Student: The target is a Bacillaceae acyl-CoA thioester hydrolase.

Target sequence: MHDLLSNVVVAEQVDYNQHMNDAAYYKVFSEAGFSFTDDLGMGQRERDEYGTTIFTLETHVVYVKEIREGEHFTVHGRILDYDKKRIHLFMEMRNDQHEKLATAETMLMAINQKERKAGHFPDVVYENIQSFAEETREQTWPKEAGRRIGIRQRKGT

Starting binder: NDDEKYTLIIRITYYDEDGDELFASLLAMMLTESELEEVDVDEEVEMQPDLAIEYRGYEKSDIDDVLIRIFLFDENNKILIDTEYRVKMEDLQ

Computed backbone of the complex, before any changes:
Amino acid sequence: MHDLLSNVVVAEQVDYNQHMNDAAYYKVFSEAGFSFTDDLGMGQRERDEYGTTIFTLETHVVYVKEIREGEHFTVHGRILDYDKKRIHLFMEMRNDQHEKLATAETMLMAINQKERKAGHFPDVVYENIQSFAEETREQTWPKEAGRRIGIRQRKGT
Amino acid sequence: NDDEKYTLIIRITYYDEDGDELFASLLAMMLTESELEEVDVDEEVEMQPDLAIEYRGYEKSDIDDVLIRIFLFDENNKILIDTEYRVKMEDLQ
């Protein structure tokens, strides 16, 4: 998996019980996502030059284990699937003992900035996406990936 | 001084008519102060469901209401805004 973020939980990120709050998790995974897209060559400058940005159309966060102020965490990511318009990104947050703290499964889409509609990744960015995806192509998916949230029994059976 | 980067997050949770959560979507933007001043949050809230619902393979009629949660962070992780409100899907345009 690709290293996206390494940091220490600060006072602004915890609630009254000294555990990281839900807003902080969303910010951490969003920062990791920005790090990921920057590594692809889609940082802010490149988005402006290409006229293409990236939106997160779907996020599934799974909370596994709490983390406290002053504790260290890392976030790692891998591409599960992709096409010319989208990246299926899976991210994991872990502590120094390599225990899973949370996961985020996201769908990223290239957006044409002027038209505010689905676009395509620039060719050089798409080549980077292909290279990143190849790093983990032979690995099985994480058990949290591809799970659908909600009531999955067929209605009207 | 230098442009500070803010993080704006709009999370929308989608519910059916029985009150069960179907899925959630999230828009995150990293913005300078001047870029943040140009964001029309109401427009983003109205547009985000159209993309997310279609992508997930739902129809708008499957969604009864949504919970909209808006966060704004400064670059030091300080929460500047954390607000939420519930809206009927039929009232979003």

All structures and binding effects here are model predictions, not experimental findings.

With p.Asp16Glu and p.Phe71Trp in the binder, is predicted binding stronger or weaker?

Tutor: Neither; about equal. Loop position 16 makes no lasting target contact with either acid. On the third strand, Trp71 lies against the target's Ala23 and Tyr26, just as phenylalanine does, so the larger ring finds no new partner. We keep the starting design.

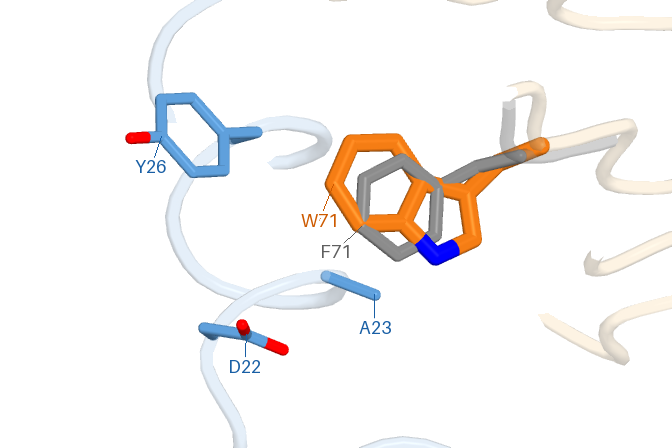
Binder p.Phe71Trp near target Asp22, Ala23 and Tyr26, with the old side chain gray, the new one orange and target residues blue. Dashes in these pictures mark polar contacts in a single prediction; the description keeps to bonds found in a majority of the models.

Student: If it acquires p.Ala28Ser and p.Gln48Leu, which way does predicted binding move?

Tutor: Upward, making this the best design so far. On the second strand, Ala28 only grazes target Ser30 and Phe34, whereas serine hydrogen-bonds to the first and rests against the second. On the second helix, Gln48 has no steady partner, but leucine meets target Phe55, a good hydrophobic match. Binder Leu26 also leaves target Tyr26 for Thr56, forming a backbone hydrogen bond. Either replacement could be responsible.

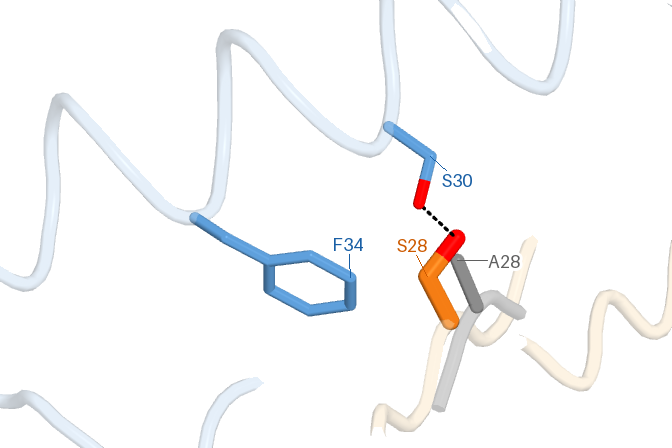
Binder p.Ala28Ser with target Ser30 and Phe34.

Student: Do p.Leu51Thr and p.Arg56Gln leave predicted affinity intact?

Tutor: No, it drops. Both sit on the second helix. Position 51 trades target Phe55 for Leu57 and Ile111, putting a small polar group among greasy ones. Gln56 hydrogen-bonds to target Glu58 but cannot reproduce arginine's salt bridge. Both changes plausibly cost something.

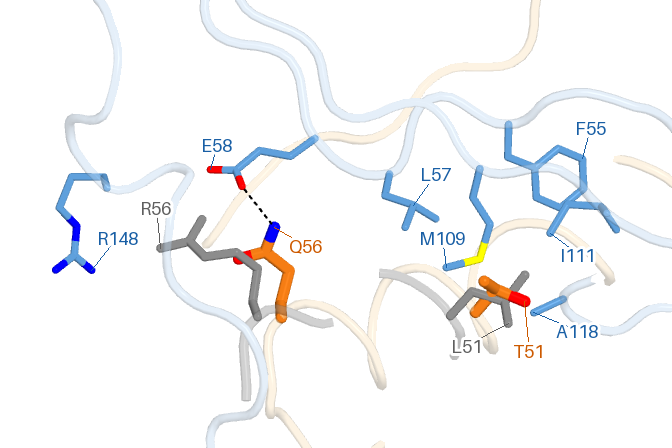
Binder p.Leu51Thr and p.Arg56Gln near target Phe55, Leu57, Glu58 and Ile111.

Student: Is the variant with p.Glu44Lys and p.Leu51Thr predicted to bind more strongly or more weakly?

Tutor: Much more weakly. Thr51 again gives up target Phe55, and reversing the charge at helix position 44 removes a salt bridge to target Arg116. Binder Ala24 also loses its backbone hydrogen bond to target Thr59. Two setbacks sharing threonine suggest that position 51 prefers leucine, though neither isolates it.

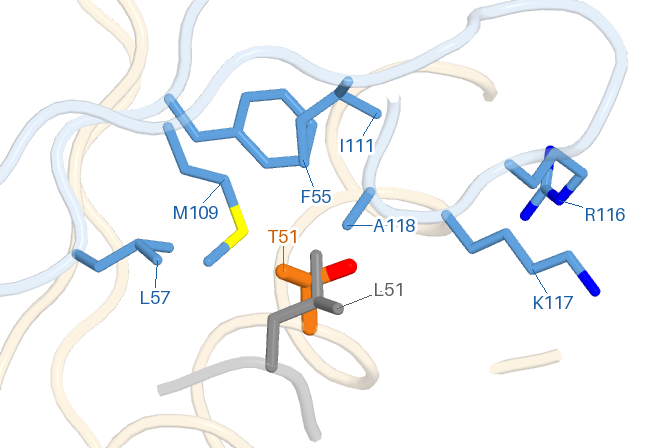
Binder p.Leu51Thr near target Phe55, Leu57 and Ile111.

Student: Suppose the best design so far gains p.Ser28Tyr and p.Ala52Tyr. Where does binding go?

Tutor: Sharply downward, in the prediction. The variant cannot be placed reliably, so its contacts are unknown. Ser28 fits against target Ser30 and Phe34, and helix residue Ala52 against target Leu57; those spaces may be too tight for tyrosine.

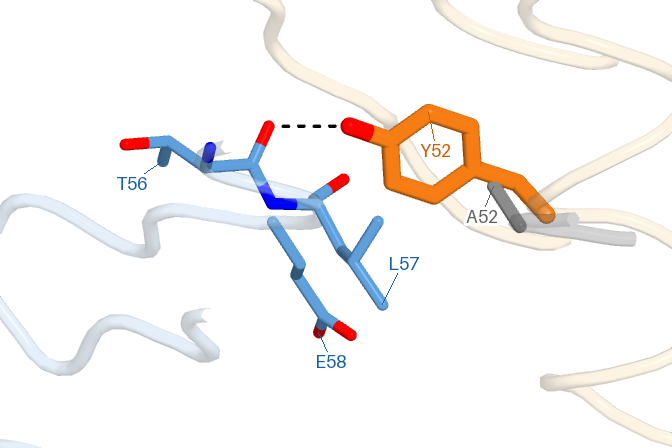
Binder p.Ala52Tyr near target Thr56, Leu57 and Glu58.

Student: Does affinity survive p.Leu26Tyr and p.Arg69Lys?

Tutor: No, it is predicted to fall steeply. The binder's Tyr26 preserves leucine's contacts with target Thr56 and Thr59, including the backbone bond. On the third strand, though, Lys69 loses arginine's salt bridge to target Asp22. Positive charge alone may not replace arginine's reach and forked tip, although the added bulk at 26 could also matter.

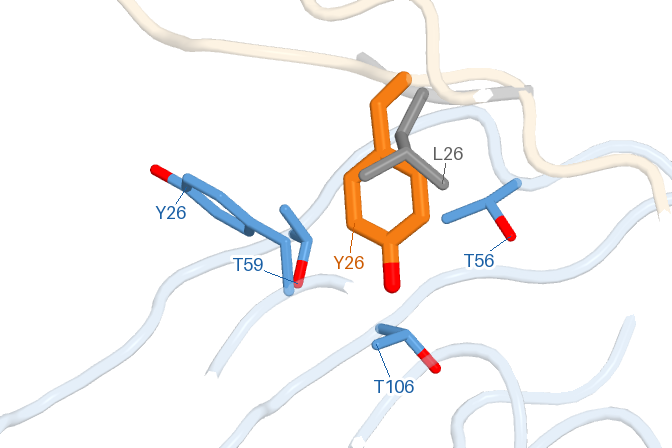
Binder p.Leu26Tyr near target Tyr26, Thr56 and Thr59.

Student: Stronger or weaker with p.Glu21Leu and p.Leu27Gln?

Tutor: Far weaker, as modelled, with no dependable binding arrangement. Loop residue Glu21 has no regular partner to lose, while Leu27, on the second strand, covers target Phe55. I suspect the polar glutamine suits that ring poorly.

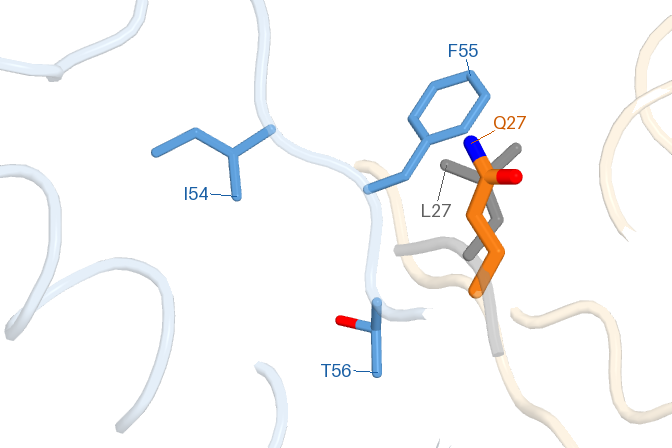
Binder p.Leu27Gln near target Ile54, Phe55 and Thr56.

Student: Which direction would binding take with p.Glu44Lys and p.Asn77Asp?

Tutor: Upward, the prediction says, and we carry both forward. In a binder loop, Asp77 still touches target Gln13 and turns asparagine's hydrogen bond with target Lys27 into a salt bridge, despite the target's negative Glu31 nearby. Lys44 gives up the bridge to target Arg116 and finds no steady substitute. Aspartate is therefore the likelier source of the gain, and the bridge from 44 seems dispensable.

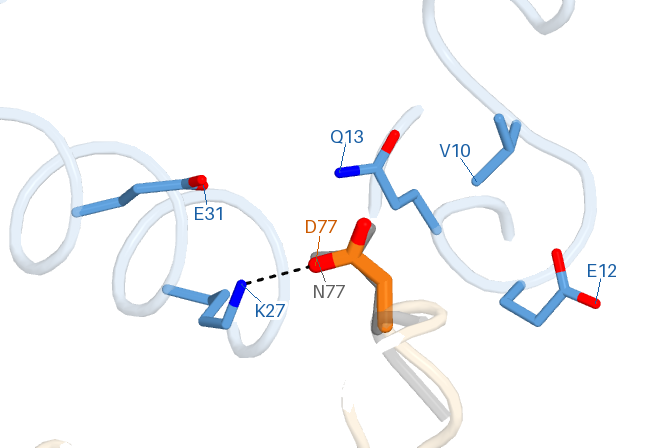
Binder p.Asn77Asp near target Gln13, Lys27 and Glu31.

Student: Is affinity preserved with p.Leu27Asp and p.Glu43Gln?

Tutor: No, predicted affinity drops heavily. Asp27 still touches target Phe55, but a carboxylate is a poor cover for a hydrophobic ring, echoing the glutamine variant. On the second helix, Gln43 stays beside target Arg116 without glutamate's salt bridge, so that may contribute too.

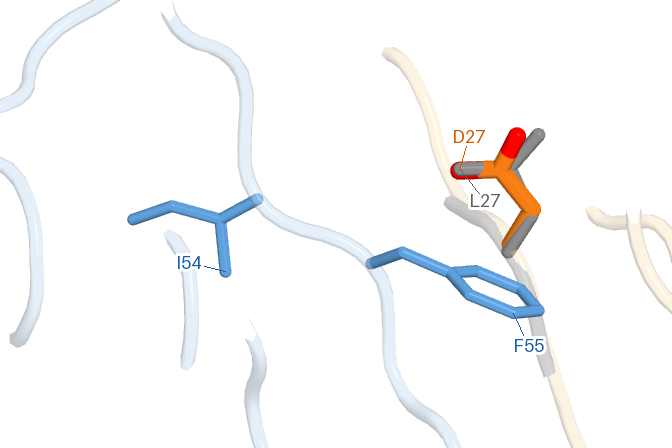
Binder p.Leu27Asp with target Ile54 and Phe55.

Student: Which word fits p.Phe73Met with p.Asp77Glu, stronger or weaker?

Tutor: Weaker, by a wide predicted margin. On the third strand, Phe73 spans target Ala23 and Lys27, while methionine retains only Lys27. Glu77 keeps the salt bridge and even reaches target Val10. Losing the flat ring may be the problem, but the longer acid cannot be cleared.

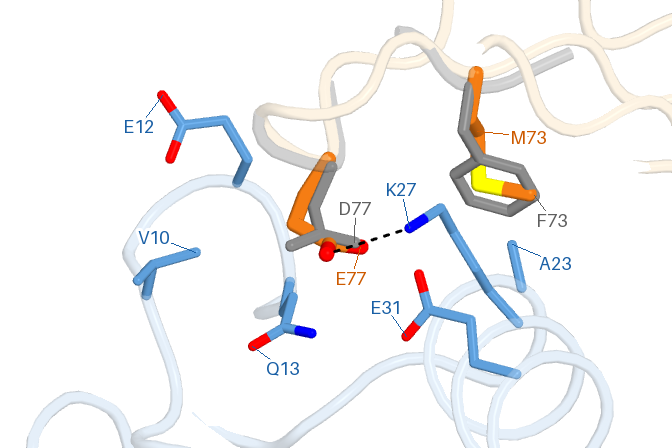
Binder p.Phe73Met and p.Asp77Glu near target Val10, Gln13, Ala23 and Lys27.

Student: Imagine adding p.Leu22Phe and p.Arg56Phe. Which way does binding shift?

Tutor: Downward, in the model. On the second strand, Leu22 merely brushes target Arg148, and phenylalanine settles against target Arg152. Phe56 removes a positive charge near those arginines but sacrifices the salt bridge to target Glu58. As with glutamine at 56, that bridge appears to be missed.

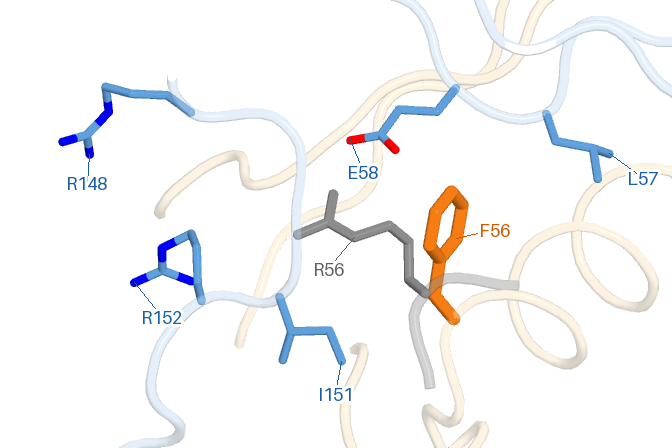
Binder p.Arg56Phe near target Glu58, Arg148 and Arg152.

Student: Does affinity hold up under p.Leu26Phe and p.Leu48Lys?

Tutor: No, a large loss is predicted. Phe26 touches target Tyr26 and Thr59, but the backbone bonds from binder 26 to target Thr56 and from binder Ala24 to target Thr59 both disappear. Lys48 hydrogen-bonds to the target's Thr56 backbone, yet brings a charge beside Phe55. Disturbed strand pairing probably outweighs the new contacts.

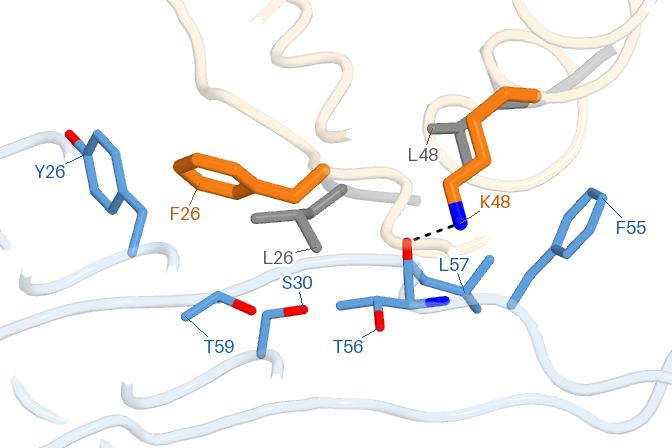
Binder p.Leu26Phe and p.Leu48Lys near target Tyr26, Phe55, Thr56 and Thr59.

Student: And p.Met30Trp with p.Ala52Tyr, stronger or weaker?

Tutor: Predicted to be much weaker. On the second strand, Met30 leans on target Phe34, but tryptophan loses it and only skims target Glu31. Tyr52 adds contact and a hydrogen bond with target Thr56, while binder Ser25 loses target Leu57 and binder Tyr55 loses its hydrogen bond to target Glu58. Both variants with Tyr52 fare poorly, consistent with crowding.

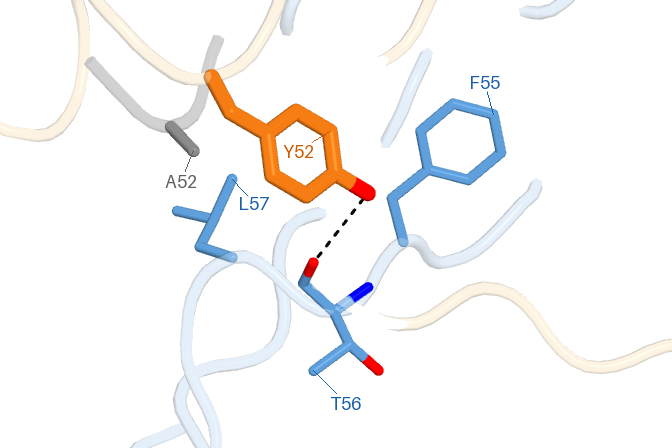
Binder p.Ala52Tyr near target Phe55, Thr56 and Leu57.

Student: Where would p.Ala24Arg and p.Phe73Glu take binding?

Tutor: Far downward, by prediction, and no trustworthy placement emerges. Ala24 pairs its backbone with target Thr59, where a long arginine might be hard to accommodate. Glu73 could in principle attract target Lys27, but it removes the ring covering target Ala23. The cause remains uncertain.

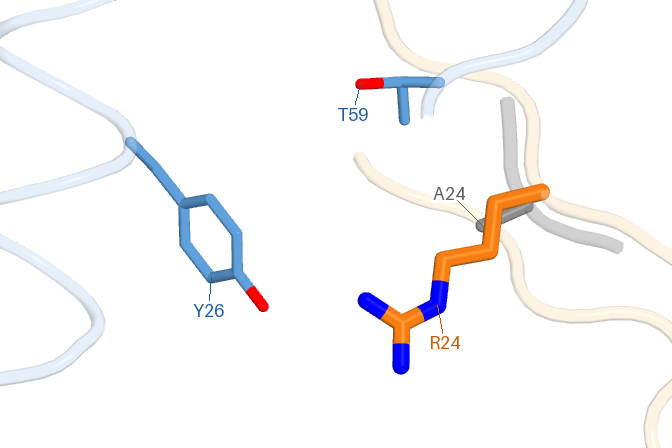
Binder p.Ala24Arg near target Tyr26 and Thr59, with the variant laid onto the earlier design's pose.

Student: Do p.Ile9Leu and p.Leu48Phe leave affinity unharmed?

Tutor: No, computed affinity falls a long way. On the first strand, Leu9 keeps isoleucine's contact with target Tyr26 and adds Lys27. Phe48 spreads from target Phe55 onto Thr56 and Leu57, but binder Leu26 loses its backbone bond to Thr56. The larger ring may be prying the strands apart.

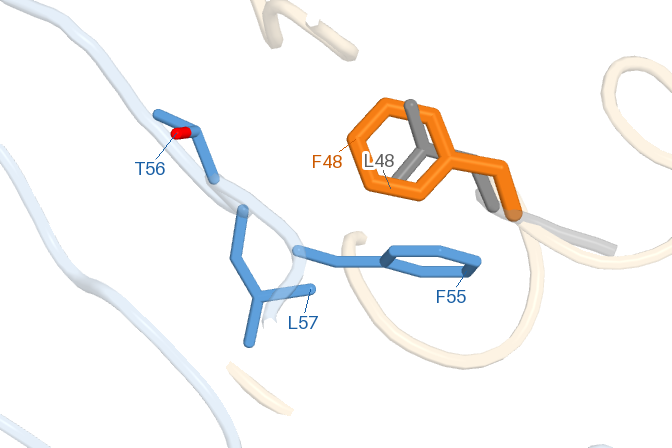
Binder p.Leu48Phe near target Phe55, Thr56 and Leu57.

Student: Is binding stronger or weaker with p.Met30Leu and p.Pro49Ala?

Tutor: Stronger, as predicted, so this becomes the best design so far. Leu30 meets target Phe34 as methionine does, and position 49 has no consistent target contact either way. Binder Leu51, however, gains target Ile111 and Lys117. Removing proline may let the second helix settle better, or leucine may fit more snugly; the contacts don't decide it.

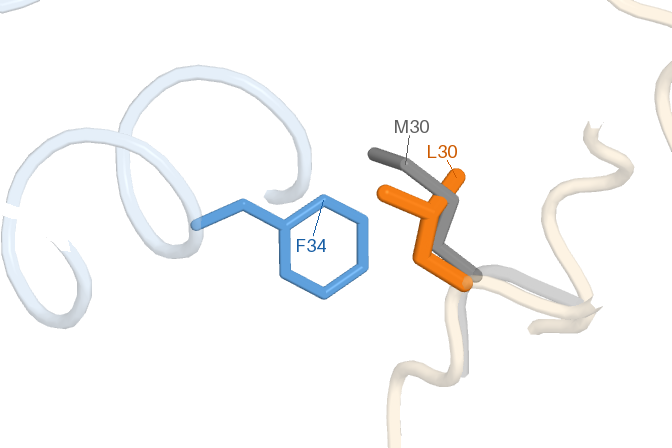
Binder p.Met30Leu with target Phe34.

Student: If that design takes on p.Thr7Glu and p.Phe73Ile, how does binding move?

Tutor: Steeply downward, in the prediction. On the first strand, Thr7 touches target Lys27 and Phe34. Glutamate forms a salt bridge with Lys27 and a hydrogen bond with target Ser30, but loses Phe34 and approaches the target's like-charged Glu31. Ile73, like methionine, loses target Ala23. Every variant lacking Phe73 does badly, which suggests the ring matters.

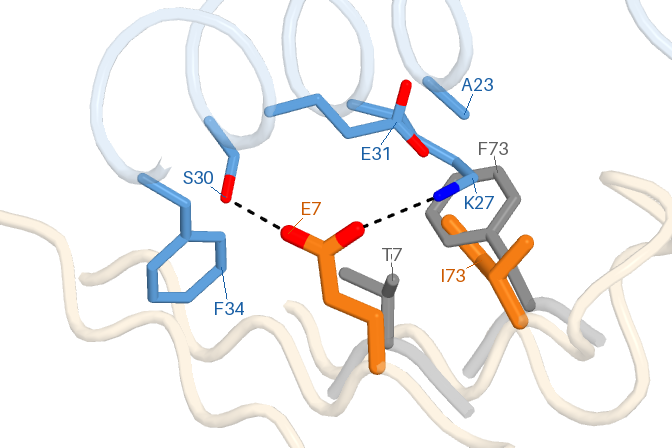
Binder p.Thr7Glu and p.Phe73Ile near target Ala23, Lys27, Ser30, Glu31 and Phe34.

Student: Which design comes out best overall?

Tutor: The one carrying p.Ala28Ser, p.Met30Leu, p.Glu44Lys, p.Gln48Leu, p.Pro49Ala and p.Asn77Asp. It is predicted to bind far better than the start, with a confidently modelled interface.

Final binder: NDDEKYTLIIRITYYDEDGDELFASLLSMLLTESELEEVDVDEKVEMLADLAIEYRGYEKSDIDDVLIRIFLFDENDKILIDTEYRVKMEDLQ

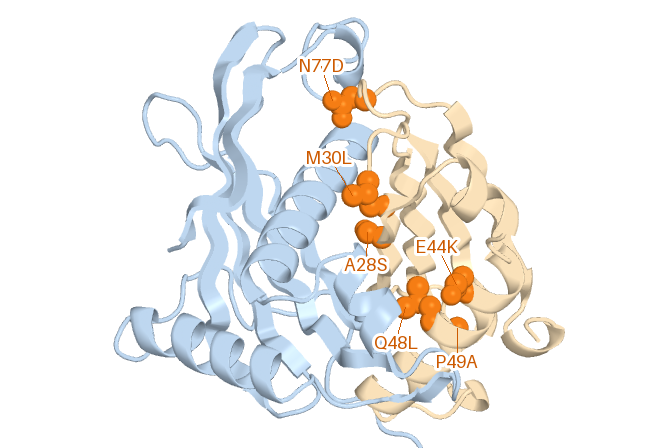
The final complex, with the target pale blue, the binder pale orange and side chains that differ from the start as orange spheres.

Student: So what does this target want from a binder?

Tutor: The predictions favor a strand whose backbone pairs with target Thr59 and Thr56 through binder positions 24 and 26. Around it, they favor leucines at 27, 48 and 51 against target Phe55, leucine at 30 against target Phe34, a small hydrogen-bonding serine at 28, and alanine at 52 beside target Leu57. Binder Ile9, Arg11, Phe71 and Phe73 cover the target helix bearing Ala23, Tyr26 and Lys27, with tryptophan tolerated at 71.

They also favor matched charges: binder Glu43 with target Arg116, Arg56 with target Glu58, Arg69 with target Asp22, and Asp77 with target Lys27.

They argue against polar side chains facing target Phe55, large rings at binder positions 26, 28, 30, 48 and 52, and giving up Phe73. Because the replacements come in pairs, each single-position preference remains an inference.